The antibody Fv covered a largely hydrophobic surface of its target, a response regulator from Weeksella (possibly just one domain of it), taking in a strand, a nearby helix face and the adjoining loops. Nothing was measured: all structures and all effects on binding came from computer prediction.

Target sequence: MQILVVEDDKRISDFLTKGLEENGYLVTLCKTAEEVIENYLDLQWDLFIVDVMLPGIDGRQLVQTLRYKKITAPILMLSALNTV

Starting Fv: VH: QVQLVQSGAEVKKPGSSVKVSCKASGGSSRNYYVGWVRQAPGQGLEWVGSVLFTLALPNYARKFQGRVTITADKSSNIAYMELTSLRFEDTAVYYCARSDGTETDNTWIINTSAFHVWGQGTTVTVSS VL: QSALTQPPSASGSPGQSVTISCTGTYNEDDDYYIFSWYQQHAGKVPKLMIFEGSKRPSGVPDRFSGSKSGNTASLTVSGLQAEDEADYYCSSFTYPYFRYVFGGGTKLTVL

Folding the sequences together gives this model.
């Protein structure tokens, strides 16, 4: 299973990647929603993990873009990462 | 009005293991993030670990690393906590508790920072 | 590992306000705190009173309020009532390891 993680904090993304890989997932990391839109929409993903708080285009806007482009893969948003 | 229902009380010997179950019922929402919190007699609350159901991804308090296994069965909506190499100080009430989450259009938004709903607790007694 | 320090006890008379503090001890693994507060009456299960520092779940009266300054969270109970007598636990959800820690608890007595 291939997972696209969208998270700008390296410590958080390192922890998520370790946990996911230990459970047999293949992980690709992006720091920004723009990077996803530009480079990763032509691939088939089994799951997106998206931080609500991203620099630039935020996580909610990314989800809207993915659905507009008819990507139906599951998306997990981590709202508890929102600092305020 | 979801409720968390836990398995019954356990009496165990030192060195053995215990496995506690936690099932959601009475509501339409699925478990997304379930934590296990224990309370020894006369003591405070202590987080043991949690599991993110979507990924079956556990996270453990450092103190319990190596002795605890927390699992999730998405199809049955049940979380499990297994604690091994039991000691007298593991005598406690073990609560399961869950965070709120929402699901819309195959998108899950999970608030992992707090536990909204608590199970009734499972008393685990470790004695010789 | 992160630790949360609460006073072991607090008290007030009916109608007064009481504030319970909860201070996080910084360590190298955890740089961030999202605070919550739980009420536990004797012999009962804990109940969430405040989450994300200041938000109240449905059904929690507005005389319970939370605030945060730096690594210190505060729970204020105004208009004290007899049923507010309970143990109160702060908790924090920390980054980057998504760990959860509880304070030692504060026994609130209504005089």
């Amino acid at each position: 299973m291939q997972i696209l993680v969208v998270e700008d904090d390296k410590r958080i993304s390192d922890f998520l990647t370790k946990g996911l890989e230990e459970n047999g997932y293949l992980v690709t990391l992006c720091k920004t929603a723009e990077e996803v839109i530009e480079n990763y929409l032509d691939l088939q993903w089994d799951l997106f993990i998206v931080d609500v708080m991203l620099p630039g285009i935020d996580g909610r806007q990314l989800v809207q873009t993915l659905r507009y482009k008819k990507i139906t893969a599951p998306i997990l948003m981590l709202s508890a990462l929102n600092t305020v | 009005q979801v409720q968390l229902v836990q398995s019954g009380a356990e009496v165990k010997k030192p060195g053995s293991s215990v496995k506690v179950s936690c099932k959601a019922s009475g509501g339409s929402s699925r478990n997304y993030y379930v934590g296990w919190v224990r309370q020894a007699p006369g003591q405070g609350l202590e987080w043991v670990g949690s599991v993110l159901f979507t990924l079956a991804l556990p996270n453990y308090a450092r103190k319990f690393q190596g002795r605890v296994t927390i699992t999730a069965d998405k199809s049955s909506n049940i979380a499990y906590m297994e604690l091994t190499s039991l000691r007298f100080e593991d005598t406690a009430v073990y609560y399961c508790a869950r965070s709120d989450g929402t699901e819309t259009d195959n998108t899950w938004i999970i608030n992992t920072s707090a536990f909204h709903v608590w199970g009734q607790g499972t008393t685990v007694t470790v004695s010789s | 590992q992160s630790a949360l320090t609460q006073p072991p006890s607090a008290s007030g008379s009916p109608g007064q306000s009481v504030t319970i503090s909860c201070t996080g001890t910084y360590n190298e693994d955890d740089d961030y705190y999202i605070f919550s507060w739980y009420q536990q009456h004797a012999g009962k299960v804990p109940k969430l009173m405040i989450f994300e520092g200041s938000k109240r779940p449905s059904g929690v009266p507005d005389r319970f309020s939370g605030s945060k300054s730096g690594n210190t969270a505060s729970l204020t109970v105004s208009g004290l009532q007899a049923e507010d007598e309970a143990d109160y636990y702060c908790s924090s959800f920390t980054y980057p390891y998504f760990r959860y820690v509880f304070g030692g608890g504060t026994k609130l007595t209504v005089l």

Residues are numbered sequentially along each chain, and those labelled VH or VL belong to the binder. At the start, CDR-H3 paired backbone to backbone with the target's strand from Ile75 to Ser79. CDR-H2 lay against the target's Gly19, Leu20, Leu47 and Leu76, while CDR-L3 covered its helix from Arg11 to Leu16. Each variant was compared with the parent, the best design up to that point.

VH N111L was predicted to weaken binding. In CDR-H3, the asparagine had only brushed the target's Ser79 and Ala80, and leucine brushed Ser79 alone. Such faint contacts did not explain the loss; the polar side chain may have helped shape the loop.

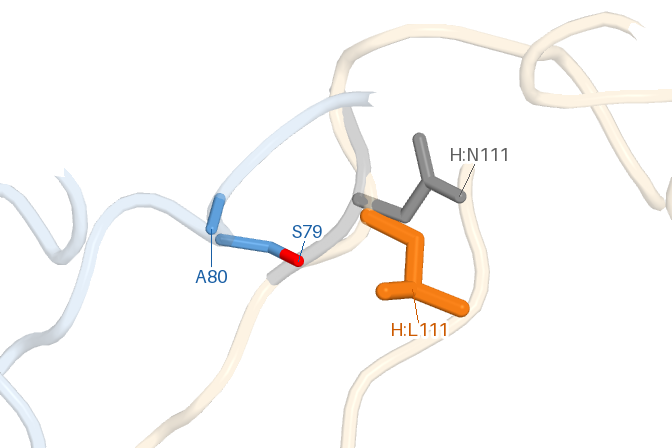
VH N111L near the target's Ser79 and Ala80, with the old side chain gray, the new one orange and target residues blue. Here and below, any dashes link polar atoms that lie close in one sampled model; only those that persist from model to model count as bonds in the text.

VH L57G left predicted affinity about the same. This CDR-H2 leucine had rested on the target's Gly19, whereas glycine merely grazed Asn23. New contacts from VL Phe93 to the target's Leu81 and from VL Tyr95 to its Asn82 backbone may have compensated.

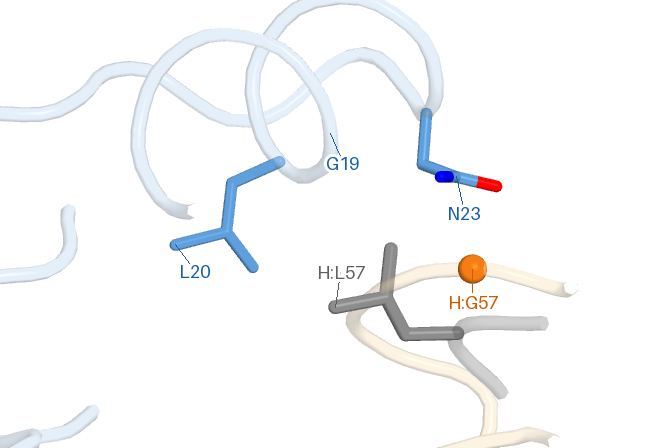
VH L57G with the target's Gly19, Leu20 and Asn23.

The calculation was indifferent to VL P96L, in CDR-L3. Proline had touched the target's Arg11 and Ile12, and leucine kept only Arg11. VL Asp31 lost its salt bridge to Arg11, but VL Tyr32 gained a hydrogen bond to the target's Asp9, suggesting an even trade.

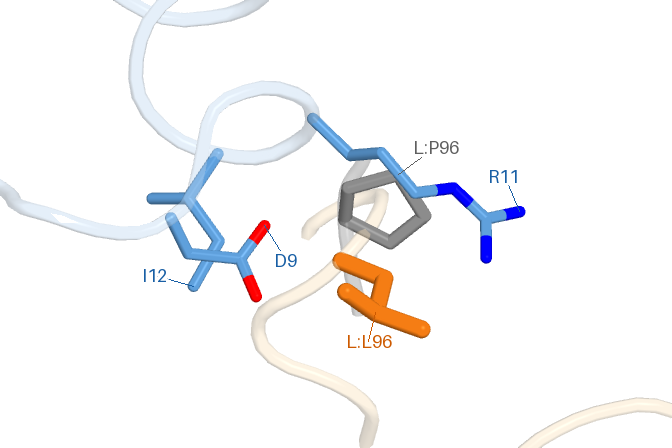
VL P96L with the target's Asp9, Arg11 and Ile12.

Together, VL I34T and VL F98I had little effect on predicted binding. Threonine settled against the target's Asn82, which isoleucine had only skimmed. The CDR-L3 phenylalanine had covered the target's Ile12, Phe15 and Leu16, while its smaller replacement found no steady contact. Either the ring mattered little or the threonine offset its loss.

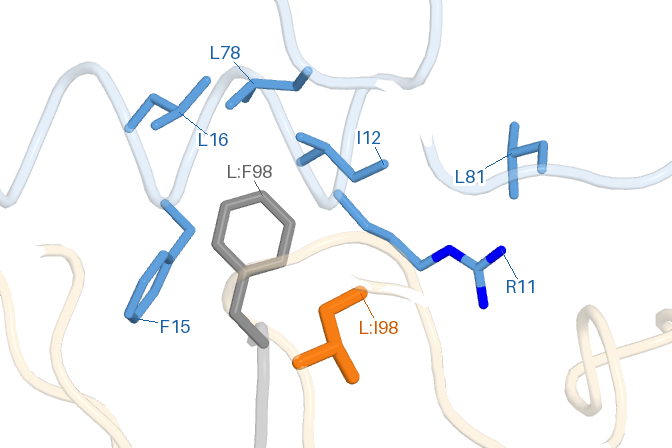
VL F98I with the target's Ile12, Phe15, Leu16 and neighbors.

VH W108P with VL Y95L was disfavored by the calculation. The tryptophan had lain against the target's Pro74 and made backbone hydrogen bonds with Ile75 and Met77; proline kept only the Met77 link. Nearby CDR-H3 bonds to the target's Arg67 and Thr72 also went, while the VL leucine preserved contact with Ile12 and Leu81. Proline lacks the amide hydrogen used in strand pairing, making it the likelier cause, though it was not tested alone.

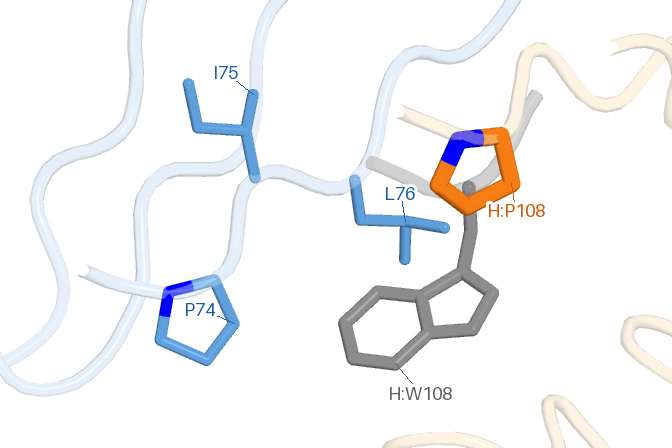
VH W108P with the target's Pro74, Ile75 and Leu76.

Predicted affinity decreased with VH N106F and VL F98V. Phenylalanine retained the asparagine's backbone bonds to the target's Arg67 and Ile75, but it could not hydrogen bond to the Thr72 backbone and lost contact with Pro74. Valine, like isoleucine before it, dropped away from the helix, and the Arg11 salt bridge disappeared. Either change could have contributed.

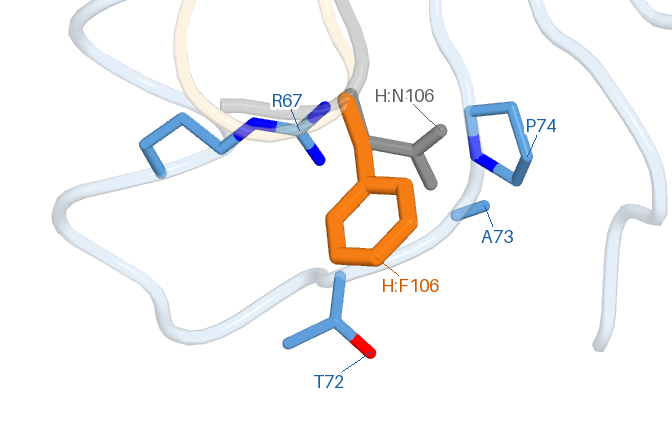
VH N106F with the target's Arg67, Thr72, Ala73 and Pro74.

The pair VH I110W and VL Y97G was predicted to bind more weakly. Tryptophan kept the strand pairing and reached the target's Leu78 as well as Leu76, but lost a further backbone bond to Ser79. Glycine all but gave up the tyrosine's contact with the target's Phe15. The extra bulk may have fitted poorly, or the lost aromatic contact may have outweighed it.

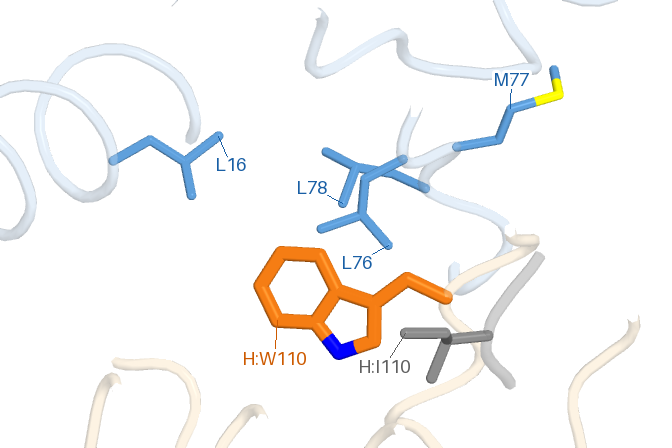
VH I110W with the target's Leu16, Leu76, Met77 and Leu78.

VL F98W was neither favored nor disfavored by the calculation. The larger ring left the target's Ile12, Phe15 and Leu16 for Leu78, and VL Tyr95 gained a hydrogen bond to the target's Asp51. One hydrophobic contact apparently stood in for another.

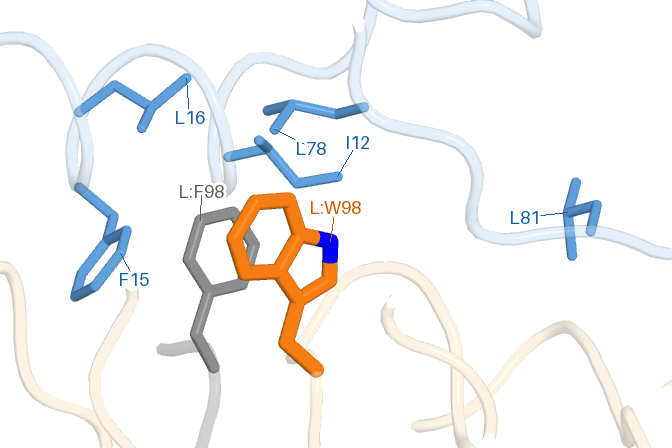
VL F98W with the target's Ile12, Phe15, Leu16, Leu78 and Leu81.

Combining VH T107Y with VL Y97L lowered predicted affinity. The threonine had hydrogen bonded to the target's Arg67 while touching Ile75 and Met77. Tyrosine added contact with Val63 but gave up that bond, and VH Asn106 lost its bond to Thr72. The VL leucine failed to hold the target's Phe15, so both sites lost something.

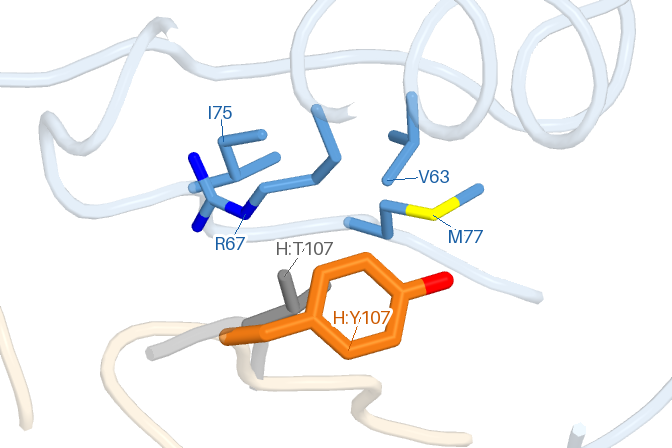
VH T107Y with the target's Val63, Arg67, Ile75 and Met77.

The calculation disfavored VH L52F with VH T107R. Phenylalanine lost the leucine's contact with the target's Leu76 and only grazed Leu78. Arginine still touched Ile75 and Met77, but replaced the hydrogen bond to the target's Arg67 with a nearby like charge. Both substitutions for VH Thr107 thus broke that bond, which suggested a role for its hydroxyl, although neither was isolated.

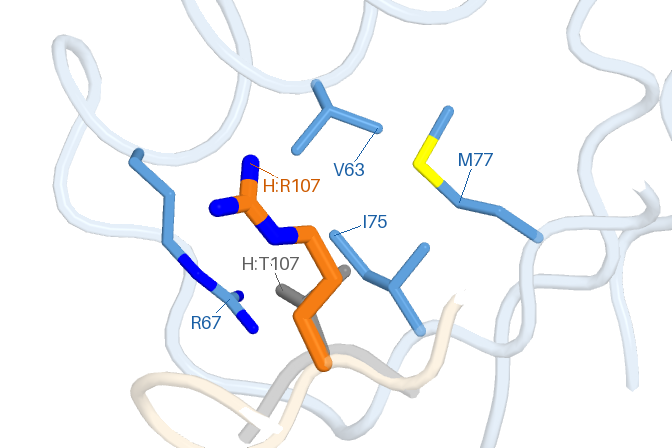
VH T107R with the target's Val63, Arg67, Ile75 and Met77.

VH L57M with VH I109V was predicted to strengthen binding. Methionine kept the leucine's contact with the target's Gly19 and extended to Leu20, as a long, flexible side chain can on a helix face. Valine touched the target's Met77 just as isoleucine had, and VL Ile34 gained contact with Ala80. The credit could not be divided, and both changes were carried forward in the new parent.

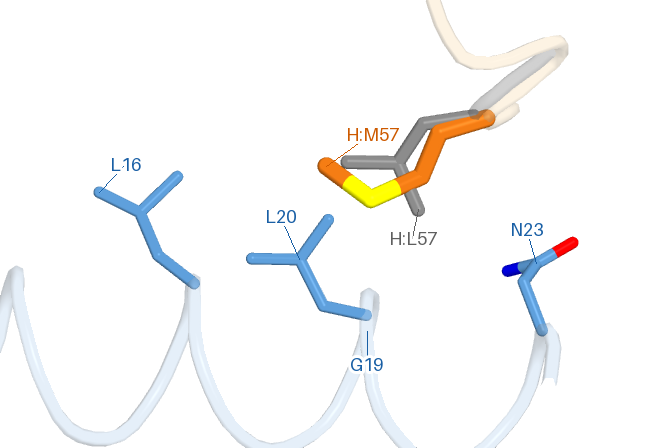
VH L57M with the target's Leu16, Gly19, Leu20 and Asn23.

On this parent, VL P96G with VL Y97L reduced predicted affinity. Glycine barely reached the target's Arg11 and Ile12, where proline had sat, and leucine again abandoned Phe15. VH Met57 and VH Asn59 moved onto Phe15, evidently without making up the difference. Every variant lacking VL Tyr97 had been disfavored, though always with a second change present.

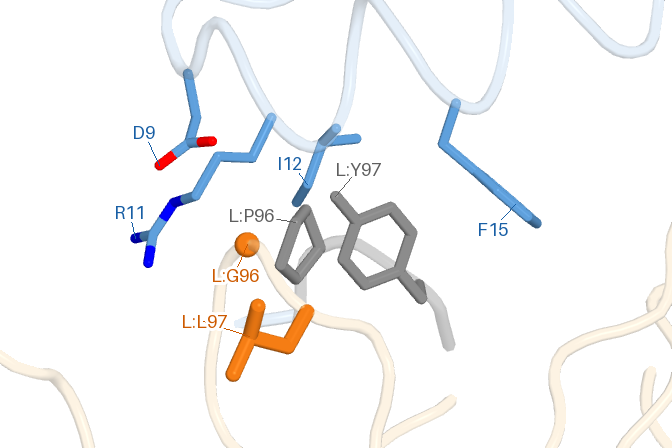
VL P96G and VL Y97L with the target's Asp9, Arg11, Ile12 and Phe15.

VH S113Y was predicted to weaken binding greatly. This CDR-H3 serine had scarcely touched the target's Ala80, whereas tyrosine hydrogen bonded to the Ser79 backbone and met Leu81. However, VH Leu55 lost the target's Leu20 and Tyr25, and VL Ile34 lost Ala80. Making room for the ring probably disturbed the fit elsewhere.

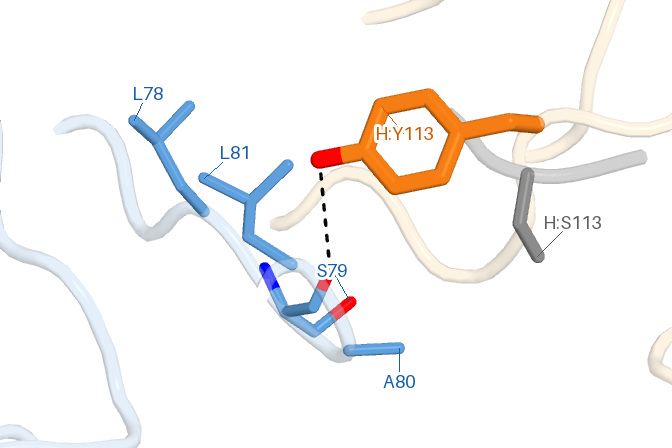
VH S113Y with the target's Leu78 through Leu81.

Predicted affinity increased with VH L55V, in CDR-H2. Valine gave up the leucine's contact with the target's Leu47, kept Leu20 and Tyr25, and added a hydrogen bond from its own backbone to Tyr25. The shorter side chain may have let the loop sit closer. VH Leu52, VH Asn59 and VL Phe98 gained contacts with the target's Leu76, Phe15 and Leu78, respectively, although VL Tyr95 lost bonds to the Ala80 and Leu81 backbone. This variant became the parent.

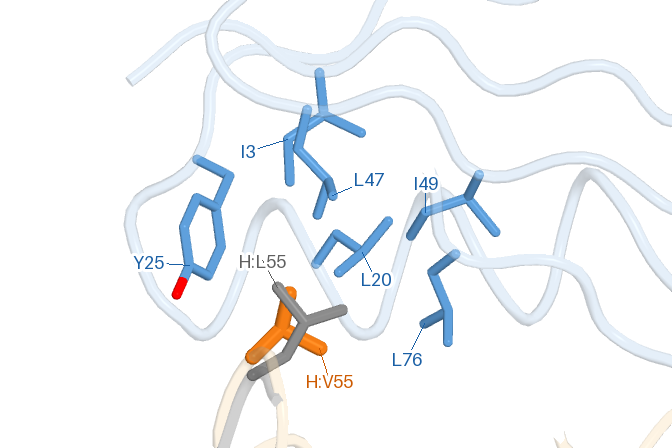
VH L55V with the target's Leu20, Tyr25, Leu47 and neighbors.

VL Y95K made no clear difference to predicted binding. Lysine touched the target's Ile12 and Leu81 as tyrosine had, presumably through its aliphatic stem, so a ring seemed unnecessary there.

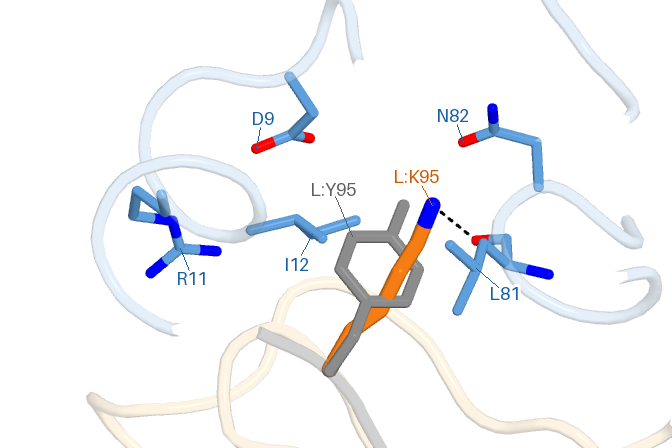
VL Y95K with the target's Ile12, Leu81 and neighbors.

With VH N111A, predicted affinity fell sharply. Alanine kept only a faint touch on the target's Ser79, and VL Phe98 lost Leu78, which seemed too little to explain the drop. Since both leucine and alanine were disfavored, the asparagine's amide may have supported the conformation of CDR-H3.

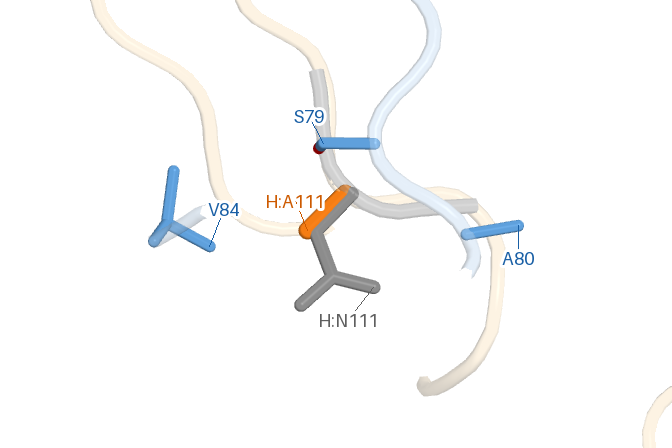
VH N111A with the target's Ser79, Ala80 and Val84.

VH S113I was disfavored by the calculation. Isoleucine made fuller contact with the target's Ala80 than serine had, but VL Phe98 lost Leu78. As with tyrosine, a larger side chain gained locally at a cost elsewhere, suggesting limited room.

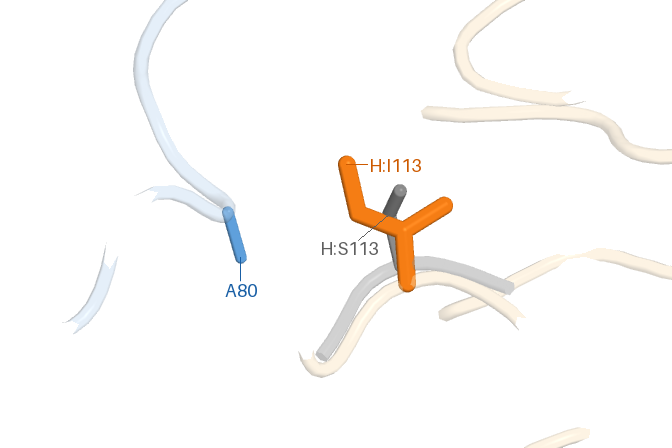
VH S113I with the target's Ala80.

Predicted affinity was essentially unchanged by VL Y32W. The CDR-L1 tyrosine had hydrogen bonded to the target's Asn82 backbone and leaned on Thr83, while tryptophan made no lasting contact. These peripheral interactions apparently contributed little.

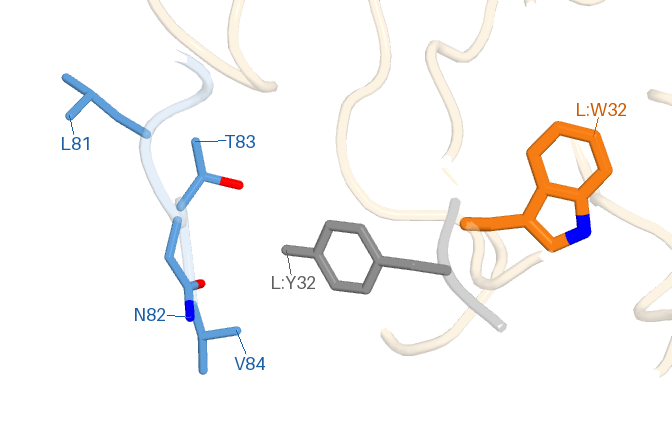
VL Y32W with the target's Leu81 through Val84.

The best design overall carried VH L55V, VH L57M and VH I109V. It was predicted to bind far more strongly than the starting Fv, with a confidently modelled interface.

Final Fv: VH: QVQLVQSGAEVKKPGSSVKVSCKASGGSSRNYYVGWVRQAPGQGLEWVGSVLFTVAMPNYARKFQGRVTITADKSSNIAYMELTSLRFEDTAVYYCARSDGTETDNTWVINTSAFHVWGQGTTVTVSS VL: QSALTQPPSASGSPGQSVTISCTGTYNEDDDYYIFSWYQQHAGKVPKLMIFEGSKRPSGVPDRFSGSKSGNTASLTVSGLQAEDEADYYCSSFTYPYFRYVFGGGTKLTVL

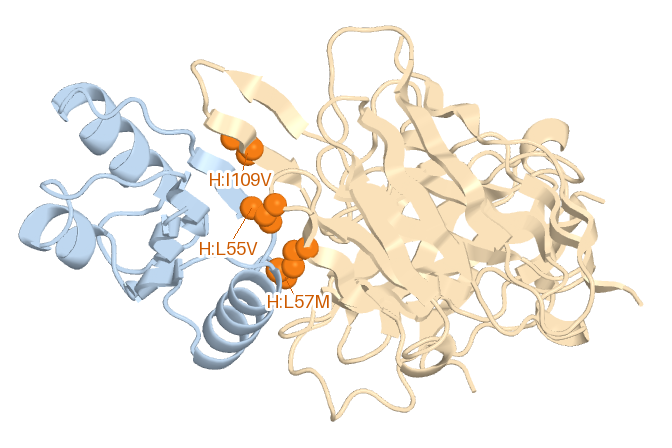
The final complex, with the target pale blue, the binder pale orange and the changed side chains as orange spheres.

Against this target, the predictions favored an intact CDR-H3 pairing with the strand from Ile75 to Ser79, with VH Asn106 and VH Thr107 supplying hydrogen bonds to the target's Thr72 and Arg67, and aliphatic VH Val109 and VH Ile110 covering Met77 and Leu76. In CDR-H2, they favored a compact VH Val55 against the target's Leu20 and Tyr25. The preferred design also had VH Leu52 on Leu76, flexible VH Met57 along the helix and aromatic VL Tyr97 on Phe15, though the evidence for these, as for the strand residues, came from paired changes. VL positions 32, 95, 96 and 98 each tolerated a substitution without gain.

The calculations argued most clearly against replacing VH Asn111 with a nonpolar residue or enlarging VH Ser113, even though both hardly touched the target. Less directly, they argued against proline in the paired strand and bulky side chains in place of its small hydrogen-bonding residues.